Student: The target is a bacterial DUF1569 domain-containing protein.

Target sequence: MKSLHHPSDREAIMNRLGRLSPDSPRKWGRMTAAEMVCHLADSFRVAMGEIPCPDRSTLGRRTLVKWLVIYAPLPIPKGKVETAPEMKATSPHQFDRDLATLKEILQRFADKSLTSEWQAHPAFGKLSGKEWSILGYKHMDHHLQQFGV

Starting minibinder sequence: QPPFSADEQVRIVRDEAPGISEESAERFRRILRSSPSFARGEPLDDLSPEQRREFDRLGDEFLERILA

In silico complex, binder last:
């Protein structure tokens, strides 16, 4: 399983981020590249408890959906997943600065101990640090694919 | 936490994914029951290529119906 707490997996993600531009062609969905960068950053802020986010999970999402996405695993469905408002809290300002901020936040996420306290995911409920790190990789990979990188 | 049993996962599919056929639910149960990795709560990496294709098709359908 790939994980953002594994240095080689994180380096691969960082290299792909380096290929992203504001003009990268979008393959699906409605986000711009700039909005996607801010969305990824806010998702890590939620994980670390920096943006408070209510647990809106249901039994089916805490069990079956979480298991299918993280452990089965299945790919995140393209264009069919609603984003929690707390993970879309930041508006784009300047692309290069927003991208640098995302990289800094990703490093901070990776430096947080897997055994520390992690905020519940709005759809999946409580996640371990290991689960957050696996989901983080999948989420990054999903959106990088969305923009052809 | 380990996953719910195969029977519990199928019950959740029936409750949360409207319009799923009984045949699809039963195929999903059989695949999960055949996997030692599932029984141990580990990533599902021990399926045959044919089981993997069927599991992915069923799982994608369940996700789409639950998240719709």
């Amino acid at each position: 399983m790939k994980s953002l707490h594994h240095p080689s997996d994180r380096e691969a993600i960082m290299n792909r981020l380096g290929r992203l531009s504001p003009d990268s062609p979008r393959k699906w969905g409605r986000m711009t590249a700039a909005e996607m960068v801010c969305h990824l950053a806010d998702s890590f802020r939620v994980a670390m408890g920096e943006i408070p986010c209510p647990d809106r999970s249901t039994l089916g999402r805490r069990t079956l959906v979480k298991w299918l996405v993280i452990y089965a695993p299945l790919p995140i469905p393209k264009g069919k997943v609603e984003t929690a408002p707390e993970m879309k809290a930041t508006s784009p300002h300047q692309f290069d600065r927003d991208l640098a901020t995302l990289k800094e936040i990703l490093q901070r996420f990776a430096d947080k101990s897997l055994t520390s306290e992690w905020q519940a995911h709005p759809a999946f409920g409580k996640l371990s640090g290991k689960e957050w790190s696996i989901l983080g990789y999948k989420h990054m990979d999903h959106h990088l694919q969305q923009f052809g990188v | 936490q380990p996953p719910f049993s195969a029977d519990e996962q199928v019950r959740i599919v029936r409750d949360e994914a409207p319009g799923i056929s009984e045949e699809s639910a039963e195929r999903f149960r059989r695949i999960l029951r055949s996997s030692p990795s599932f029984a141990r709560g580990e990533p599902l990496d021990d399926l045959s290529p044919e089981q993997r294709r069927e599991f992915d098709r069923l799982g994608d359908e369940f996700l789409e119906r639950i998240l719709a």

All structures here, and all verdicts on whether a mutation helps, harms or preserves binding, are computed rather than measured. What happens with binder Leu44 to Trp?

Tutor: Leu44 sits in a loop and rests against target Trp67 and Ala72. The mutant ranks far worse than the starting design, which stays the current lead. No reliable bound arrangement emerges, so there are no new contacts to read. The large indole ring probably does not fit where leucine does.

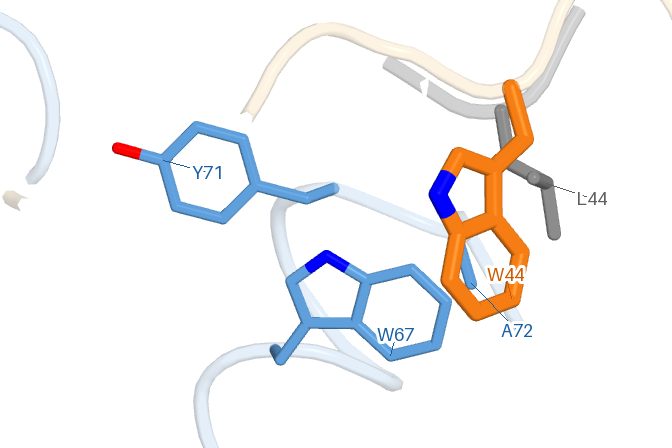
Binder Leu44 to Trp is overlaid on the earlier pose by target Trp67, Tyr71 and Ala72, with the old side chain gray, the new one orange and target residues blue. Here and below, any dashes link polar atoms that lie close in one sampled model; the discussion ignores those that don't recur across predictions.

Student: What about Phe28 to Ile together with Leu32 to Met?

Tutor: Both are in the binder's second helix, where Phe28 touches target Leu64 and Leu32 touches target Trp67. The modelled interface deteriorates sharply, and the binder's placement becomes uncertain. Both replacements are hydrophobic, which suggests that shape matters too, but neither can be blamed individually.

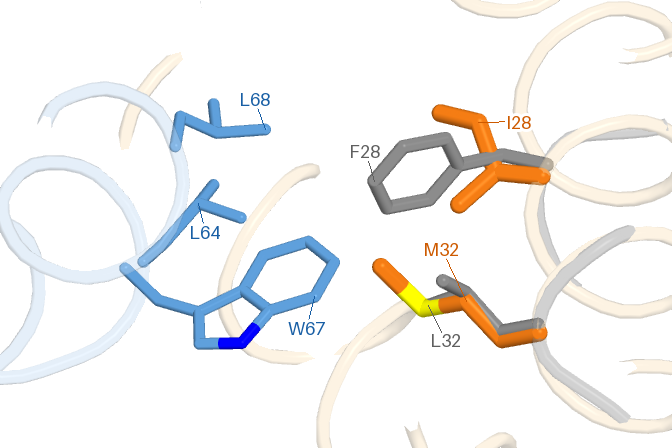
Binder Phe28 to Ile and Leu32 to Met are overlaid on the earlier pose near target Leu64, Trp67 and Leu68.

Student: How does binder Leu63 to Ile fare?

Tutor: From the fourth helix, Leu63 contacts target Val65, Leu68, Leu74 and Pro77. This mutant scores above the starting design and becomes the current lead. Isoleucine keeps those partners except Leu74. It branches closer to the backbone, which may suit this nonpolar patch, though the contacts alone do not explain the gain.

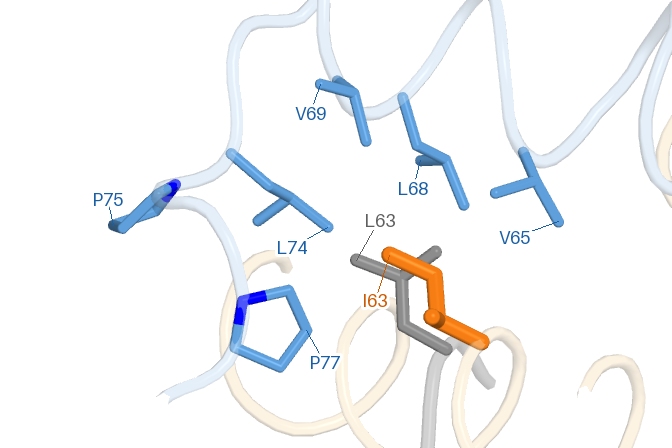
Binder Leu63 to Ile is shown among target Val65, Leu68, Leu74 and Pro77.

Student: And binder Leu67 to Asp?

Tutor: Leu67, near the end of the fourth helix, lies against target Arg61 and Val81. The mutant ranks much lower than the current lead and has no dependable docking position. Aspartate might look like a partner for arginine, but leucine probably covers the valine and the arginine's carbon chain, something a short, charged group does poorly.

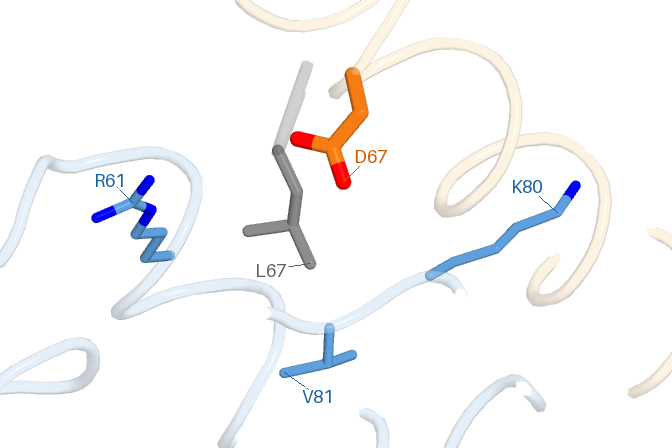
Binder Leu67 to Asp appears with target Arg61, Lys80 and Val81.

Student: What comes of pairing Phe28 to Tyr with Ile66 to Ala?

Tutor: In the current lead, Phe28 meets target Leu64 and Leu68, while Ile66 in the fourth helix meets target Gly60, Leu64 and Val65. The pair ranks far worse. Tyrosine retains only Leu68, and alanine just grazes target Arg61 and Val65. Lost hydrophobic cover over Leu64 is a plausible cause, and either mutation could contribute.

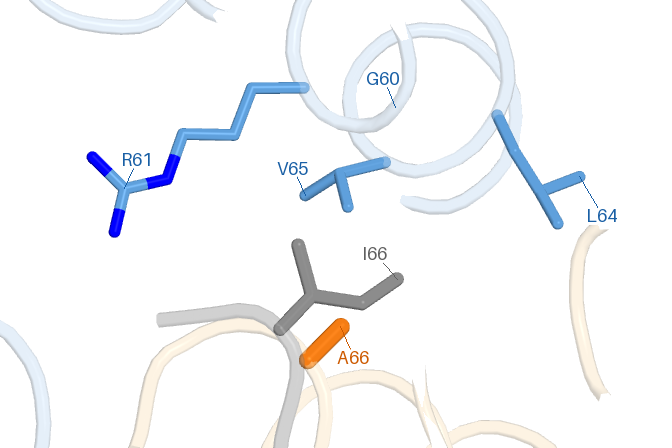
Binder Ile66 to Ala is shown beside target Gly60, Arg61, Leu64 and Val65.

Student: What does Glu16 to Trp do?

Tutor: Glu16, in the binder's first helix, sits against target Gly60. With tryptophan, the modelled interface deteriorates greatly, and no trustworthy complex is predicted. The glycine lies at the start of a target helix, where exposed backbone may suit a flexible, negatively charged side chain better than a bulky ring.

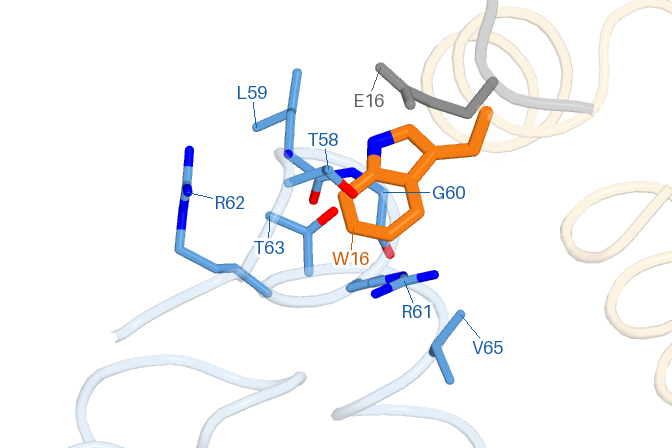
Binder Glu16 to Trp is superimposed on the earlier pose near target Thr58, Leu59, Gly60 and Arg61.

Student: Suppose the binder takes both Phe4 to Leu and Leu67 to Phe?

Tutor: Phe4, in the opening loop, touches target Thr63, and Leu67 touches target Arg61 and Val81. The mutant scores far below the current lead and cannot be placed with confidence. One site loses a ring while the other gains one, so a gap, crowding or both could be responsible.

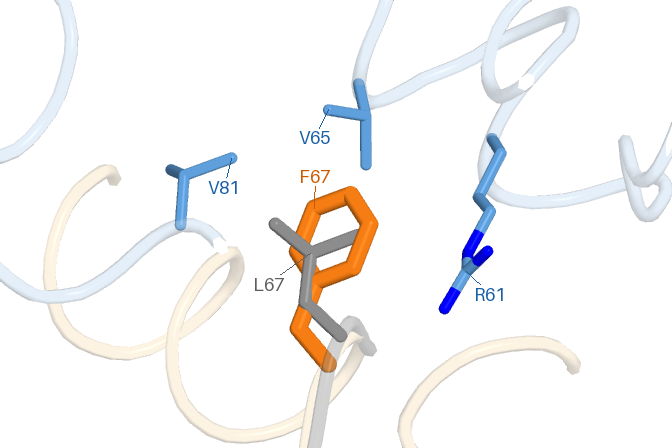
Binder Leu67 to Phe is overlaid on the earlier pose with target Arg61, Val65 and Val81.

Student: How about Arg40 to Ser with Glu64 to Arg?

Tutor: Binder Arg40, in the third helix, has no lasting contact with the target. Binder Glu64, in the fourth, forms a salt bridge with target Lys80. The modelled interface improves, and both mutations join Ile63 in the current lead.

Ser40 likewise has no regular partner. Arg64 lies against target Pro77 and hydrogen-bonds to the backbone of target Lys78. Elsewhere, binder Leu67 gains target Val65, and binder Asp56 loses target Leu74. Arginine offers a long chain for packing and a tip that can bond to a carbonyl, which may outweigh an exposed salt bridge. Still, the mutations come together, so neither earns the credit alone.

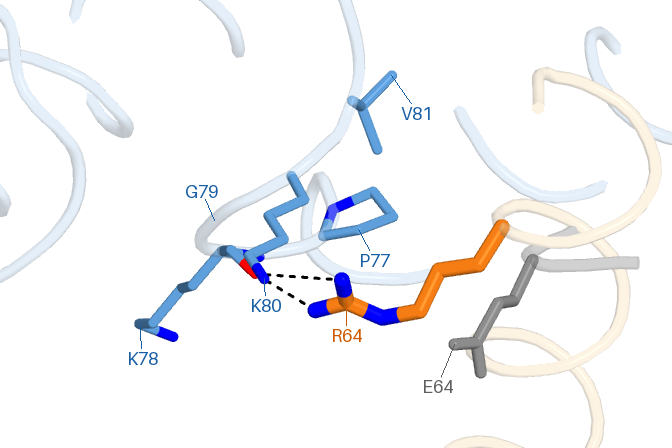
Binder Glu64 to Arg is shown along the target stretch from Pro77 to Val81.

Student: What happens with Glu16 to Asn?

Tutor: Binder Glu16 now hydrogen-bonds to target Thr58 as well as touching Gly60. The mutant ranks much lower. Asparagine keeps the glycine contact but loses the hydrogen bond, perhaps because it is shorter and uncharged. The effects also spread: binder Gln9, Arg64 and Leu67 lose target Leu64, Pro77 and Val65, respectively, although binder Ile66 gains Leu64. Together with the tryptophan result, this suggests that glutamate's reach and charge both suit the site.

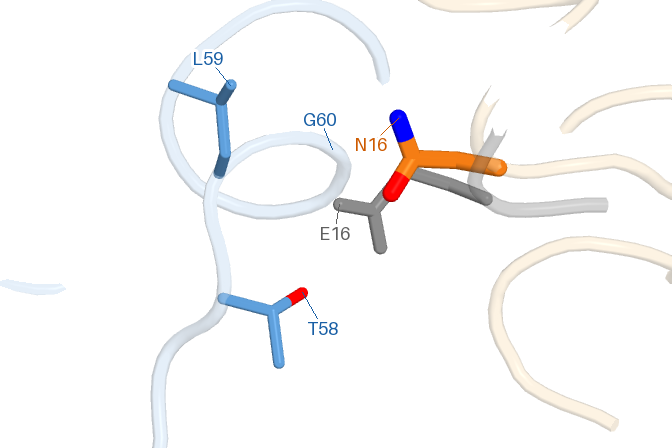
Binder Glu16 to Asn appears beside target Thr58, Leu59 and Gly60.

Student: And Leu44 to Ser?

Tutor: Binder Leu44 packs against target Trp67 and Ala72, and its backbone hydrogen-bonds to that of Ala72. Serine scores far below the current lead, leaving the binding mode unresolved. It probably offers too little nonpolar surface. Since tryptophan also fares badly, the site seems to prefer a medium-sized hydrophobic side chain.

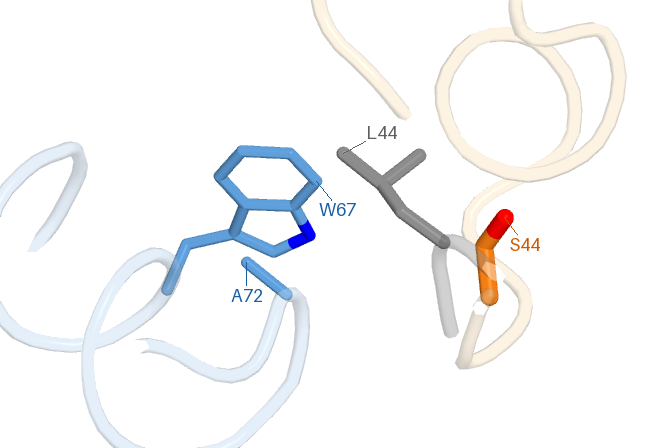
Binder Leu44 to Ser is laid over the earlier pose by target Trp67 and Ala72.

Student: What is the effect of Arg52 to Val?

Tutor: Arg52 reaches from the binder's fourth helix to hydrogen-bond with the backbone of target Ala72 and Pro73. The modelled interface deteriorates severely, with no convincing bound structure. Valine's side chain is short and cannot donate hydrogen bonds, so the mutation likely removes an anchor.

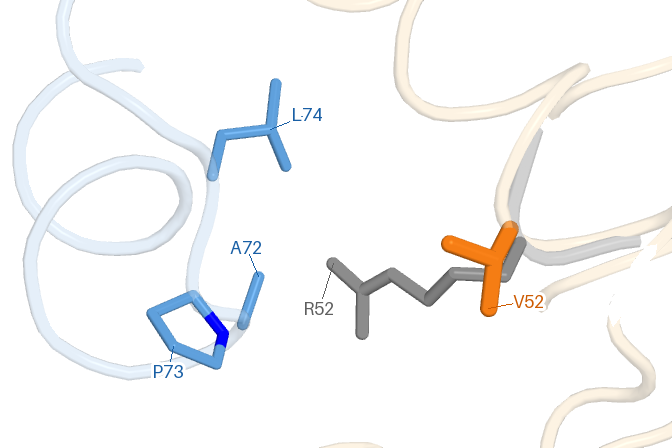
Binder Arg52 to Val is overlaid on the earlier pose near target Ala72, Pro73 and Leu74.

Student: What about binder Ile63 to Leu, restoring the original residue?

Tutor: Ile63 contacts target Val65, Leu68 and Pro77. The reversal ranks worse, so isoleucine stays. Leucine keeps those partners and adds target Val69 and Leu74, and binder Asp56 regains Leu74. Touching more residues evidently need not mean a better predicted fit. Both comparisons at this position favor isoleucine, possibly for its shape.

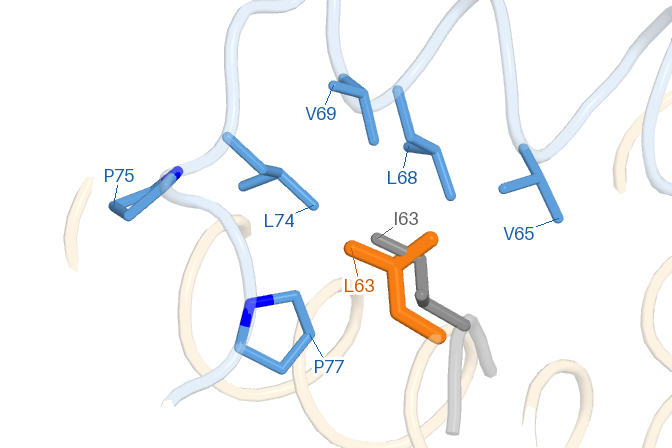
Binder Ile63 to Leu is shown among target Val65, Leu68, Val69, Leu74 and Pro77.

Student: How does Pro43 to Phe turn out?

Tutor: This binder loop proline only brushes target Tyr71 and Ala72. The mutant ranks far lower, and its position on the target is uncertain. Such light contacts explain little. Proline restricts the backbone, however, and may hold the loop so that neighboring Leu44 meets the target. The new ring might also crowd the site.

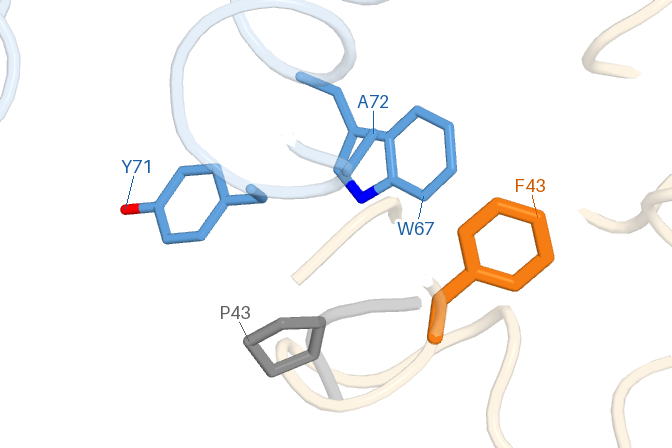
Binder Pro43 to Phe is superimposed on the earlier pose with target Trp67, Tyr71 and Ala72.

Student: And binder Asp60 to Thr?

Tutor: Asp60, in the fourth helix, rests on target Pro77. The modelled interface improves greatly, and Thr60 is carried into the current lead. Threonine itself makes only glancing contact with target Leu74 and Pro77. Around it, binder Phe4, Ile12 and Asp56 gain target Leu64, Gly60 and Leu74, respectively, while binder Gln9, Glu16 and Phe28 lose their packing against target Trp67, Gly60 and Leu68.

No single contact accounts for so large a gain. Removing a charge beside a nonpolar patch may lower the cost of shedding water and let the binder settle differently.

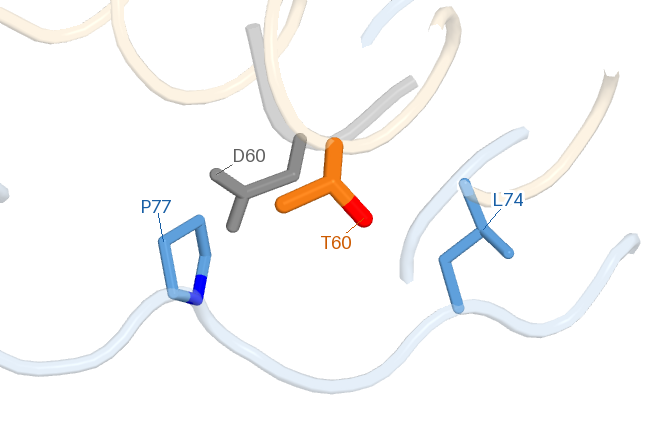
Binder Asp60 to Thr appears next to target Leu74 and Pro77.

Student: What does Ile12 to Gln do?

Tutor: Ile12, in the binder's first helix, covers target Gly60 and Leu64. This mutant scores far below the current lead. Glutamine touches target Leu59 instead, and binder Pro3 loses target Trp67. Binder Val13 picks up Leu64, and binder Leu44 gains a backbone hydrogen bond with target Ala72, but these do not compensate. A polar amide is probably a poor cover for the target's leucine.

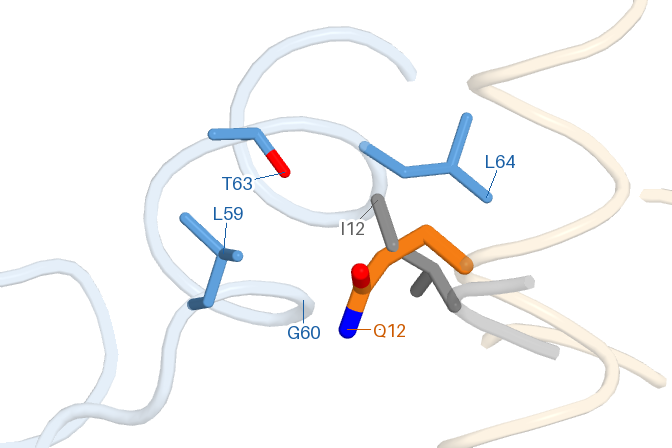
Binder Ile12 to Gln is shown with target Leu59, Gly60, Thr63 and Leu64.

Student: How about Asp56 to Gln?

Tutor: Asp56, in the binder's fourth helix, contacts target Leu74. The mutant ranks about level with the current lead, which keeps aspartate. Glutamine touches the same leucine, suggesting that either polar side chain will serve. Removing a charge near this patch does not always help.

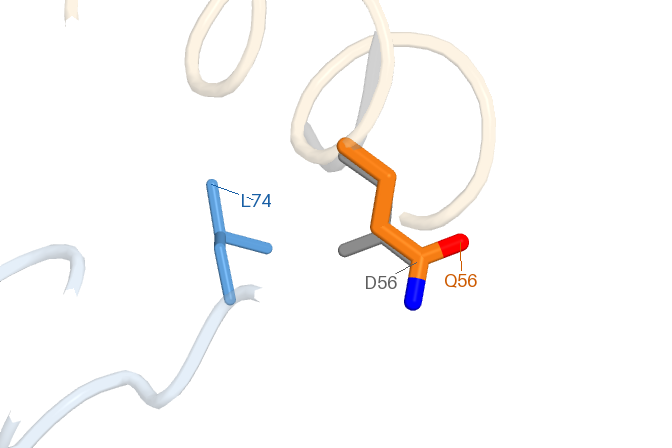
Binder Asp56 to Gln is shown against target Leu74.

Student: What happens with Phe28 to Leu plus Phe55 to Arg?

Tutor: Binder Phe28 now only skims target Leu68, whereas Phe55, in the fourth helix, nestles among target Trp67, Leu68, Ala72 and Leu74. The mutant ranks lower and is not kept. Leu28 has no consistent target contact. Arg55 retains Leu74 and hydrogen-bonds to the Ala72 backbone, while binder Ile63 loses target Val69. The new bond may only partly repay the lost aromatic packing, though the two mutations' effects cannot be separated.

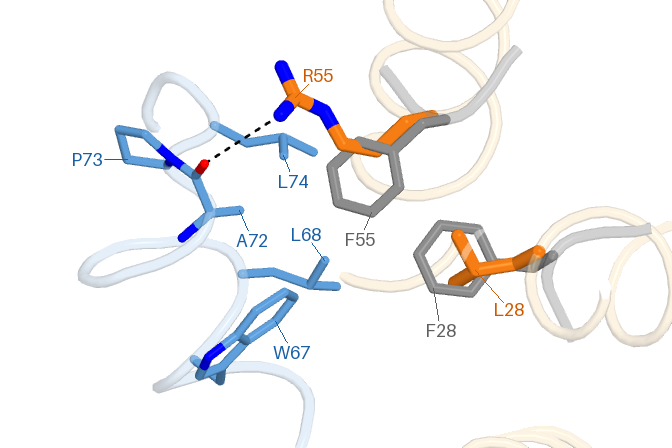
Binder Phe55 to Arg and Phe28 to Leu appear with target Trp67, Leu68, Ala72 and Leu74.

Student: Which design ranks highest overall?

Tutor: It is the one carrying Arg40 to Ser, Asp60 to Thr, Leu63 to Ile and Glu64 to Arg. It ranks far better than the start, and its interface is predicted with confidence.

Final sequence: QPPFSADEQVRIVRDEAPGISEESAERFRRILRSSPSFASGEPLDDLSPEQRREFDRLGTEFIRRILA

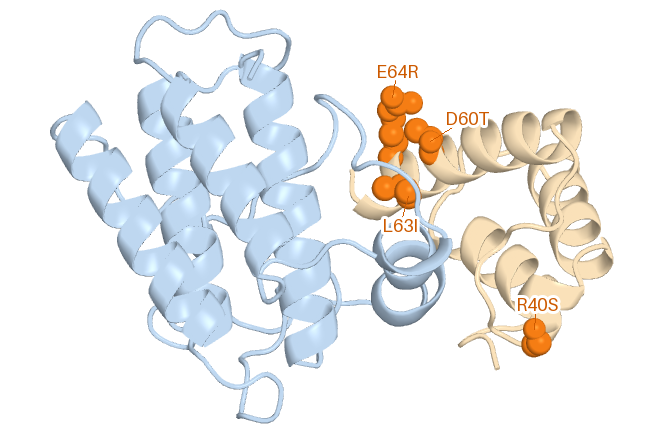
The whole final complex shows the target in pale blue and the binder in pale orange, with side chains that differ from the start as orange spheres.

Student: So what does this target want from a binder?

Tutor: The predictions favor closely fitted hydrophobic cover over target Leu64, Val65, Trp67 and Leu68, extending to Leu74 and Pro77. The binder supplies it through aromatic Phe4, Phe38 and Phe55 and aliphatic Ile12, Leu44, Ile63, Ile66 and Leu67. At the edges, they favor long polar side chains on the binder: Glu16 for target Thr58 and the Gly60 backbone, and Arg52, which bonds to the target backbone in earlier leads. Binder Arg64, introduced alongside Ser40, ends up against target Pro77 and Lys80. Near that proline, the binder ranks higher with threonine than aspartate at position 60, and with isoleucine than leucine at 63.

The predictions argue against polar or charged replacements at binder positions 12, 44 and 67, large rings at 16, 43 and 44, and shorter side chains at 16 and 52. Every mutant that alters binder Phe28 also ranks lower, but each carries a second mutation, so the case for keeping it is less direct.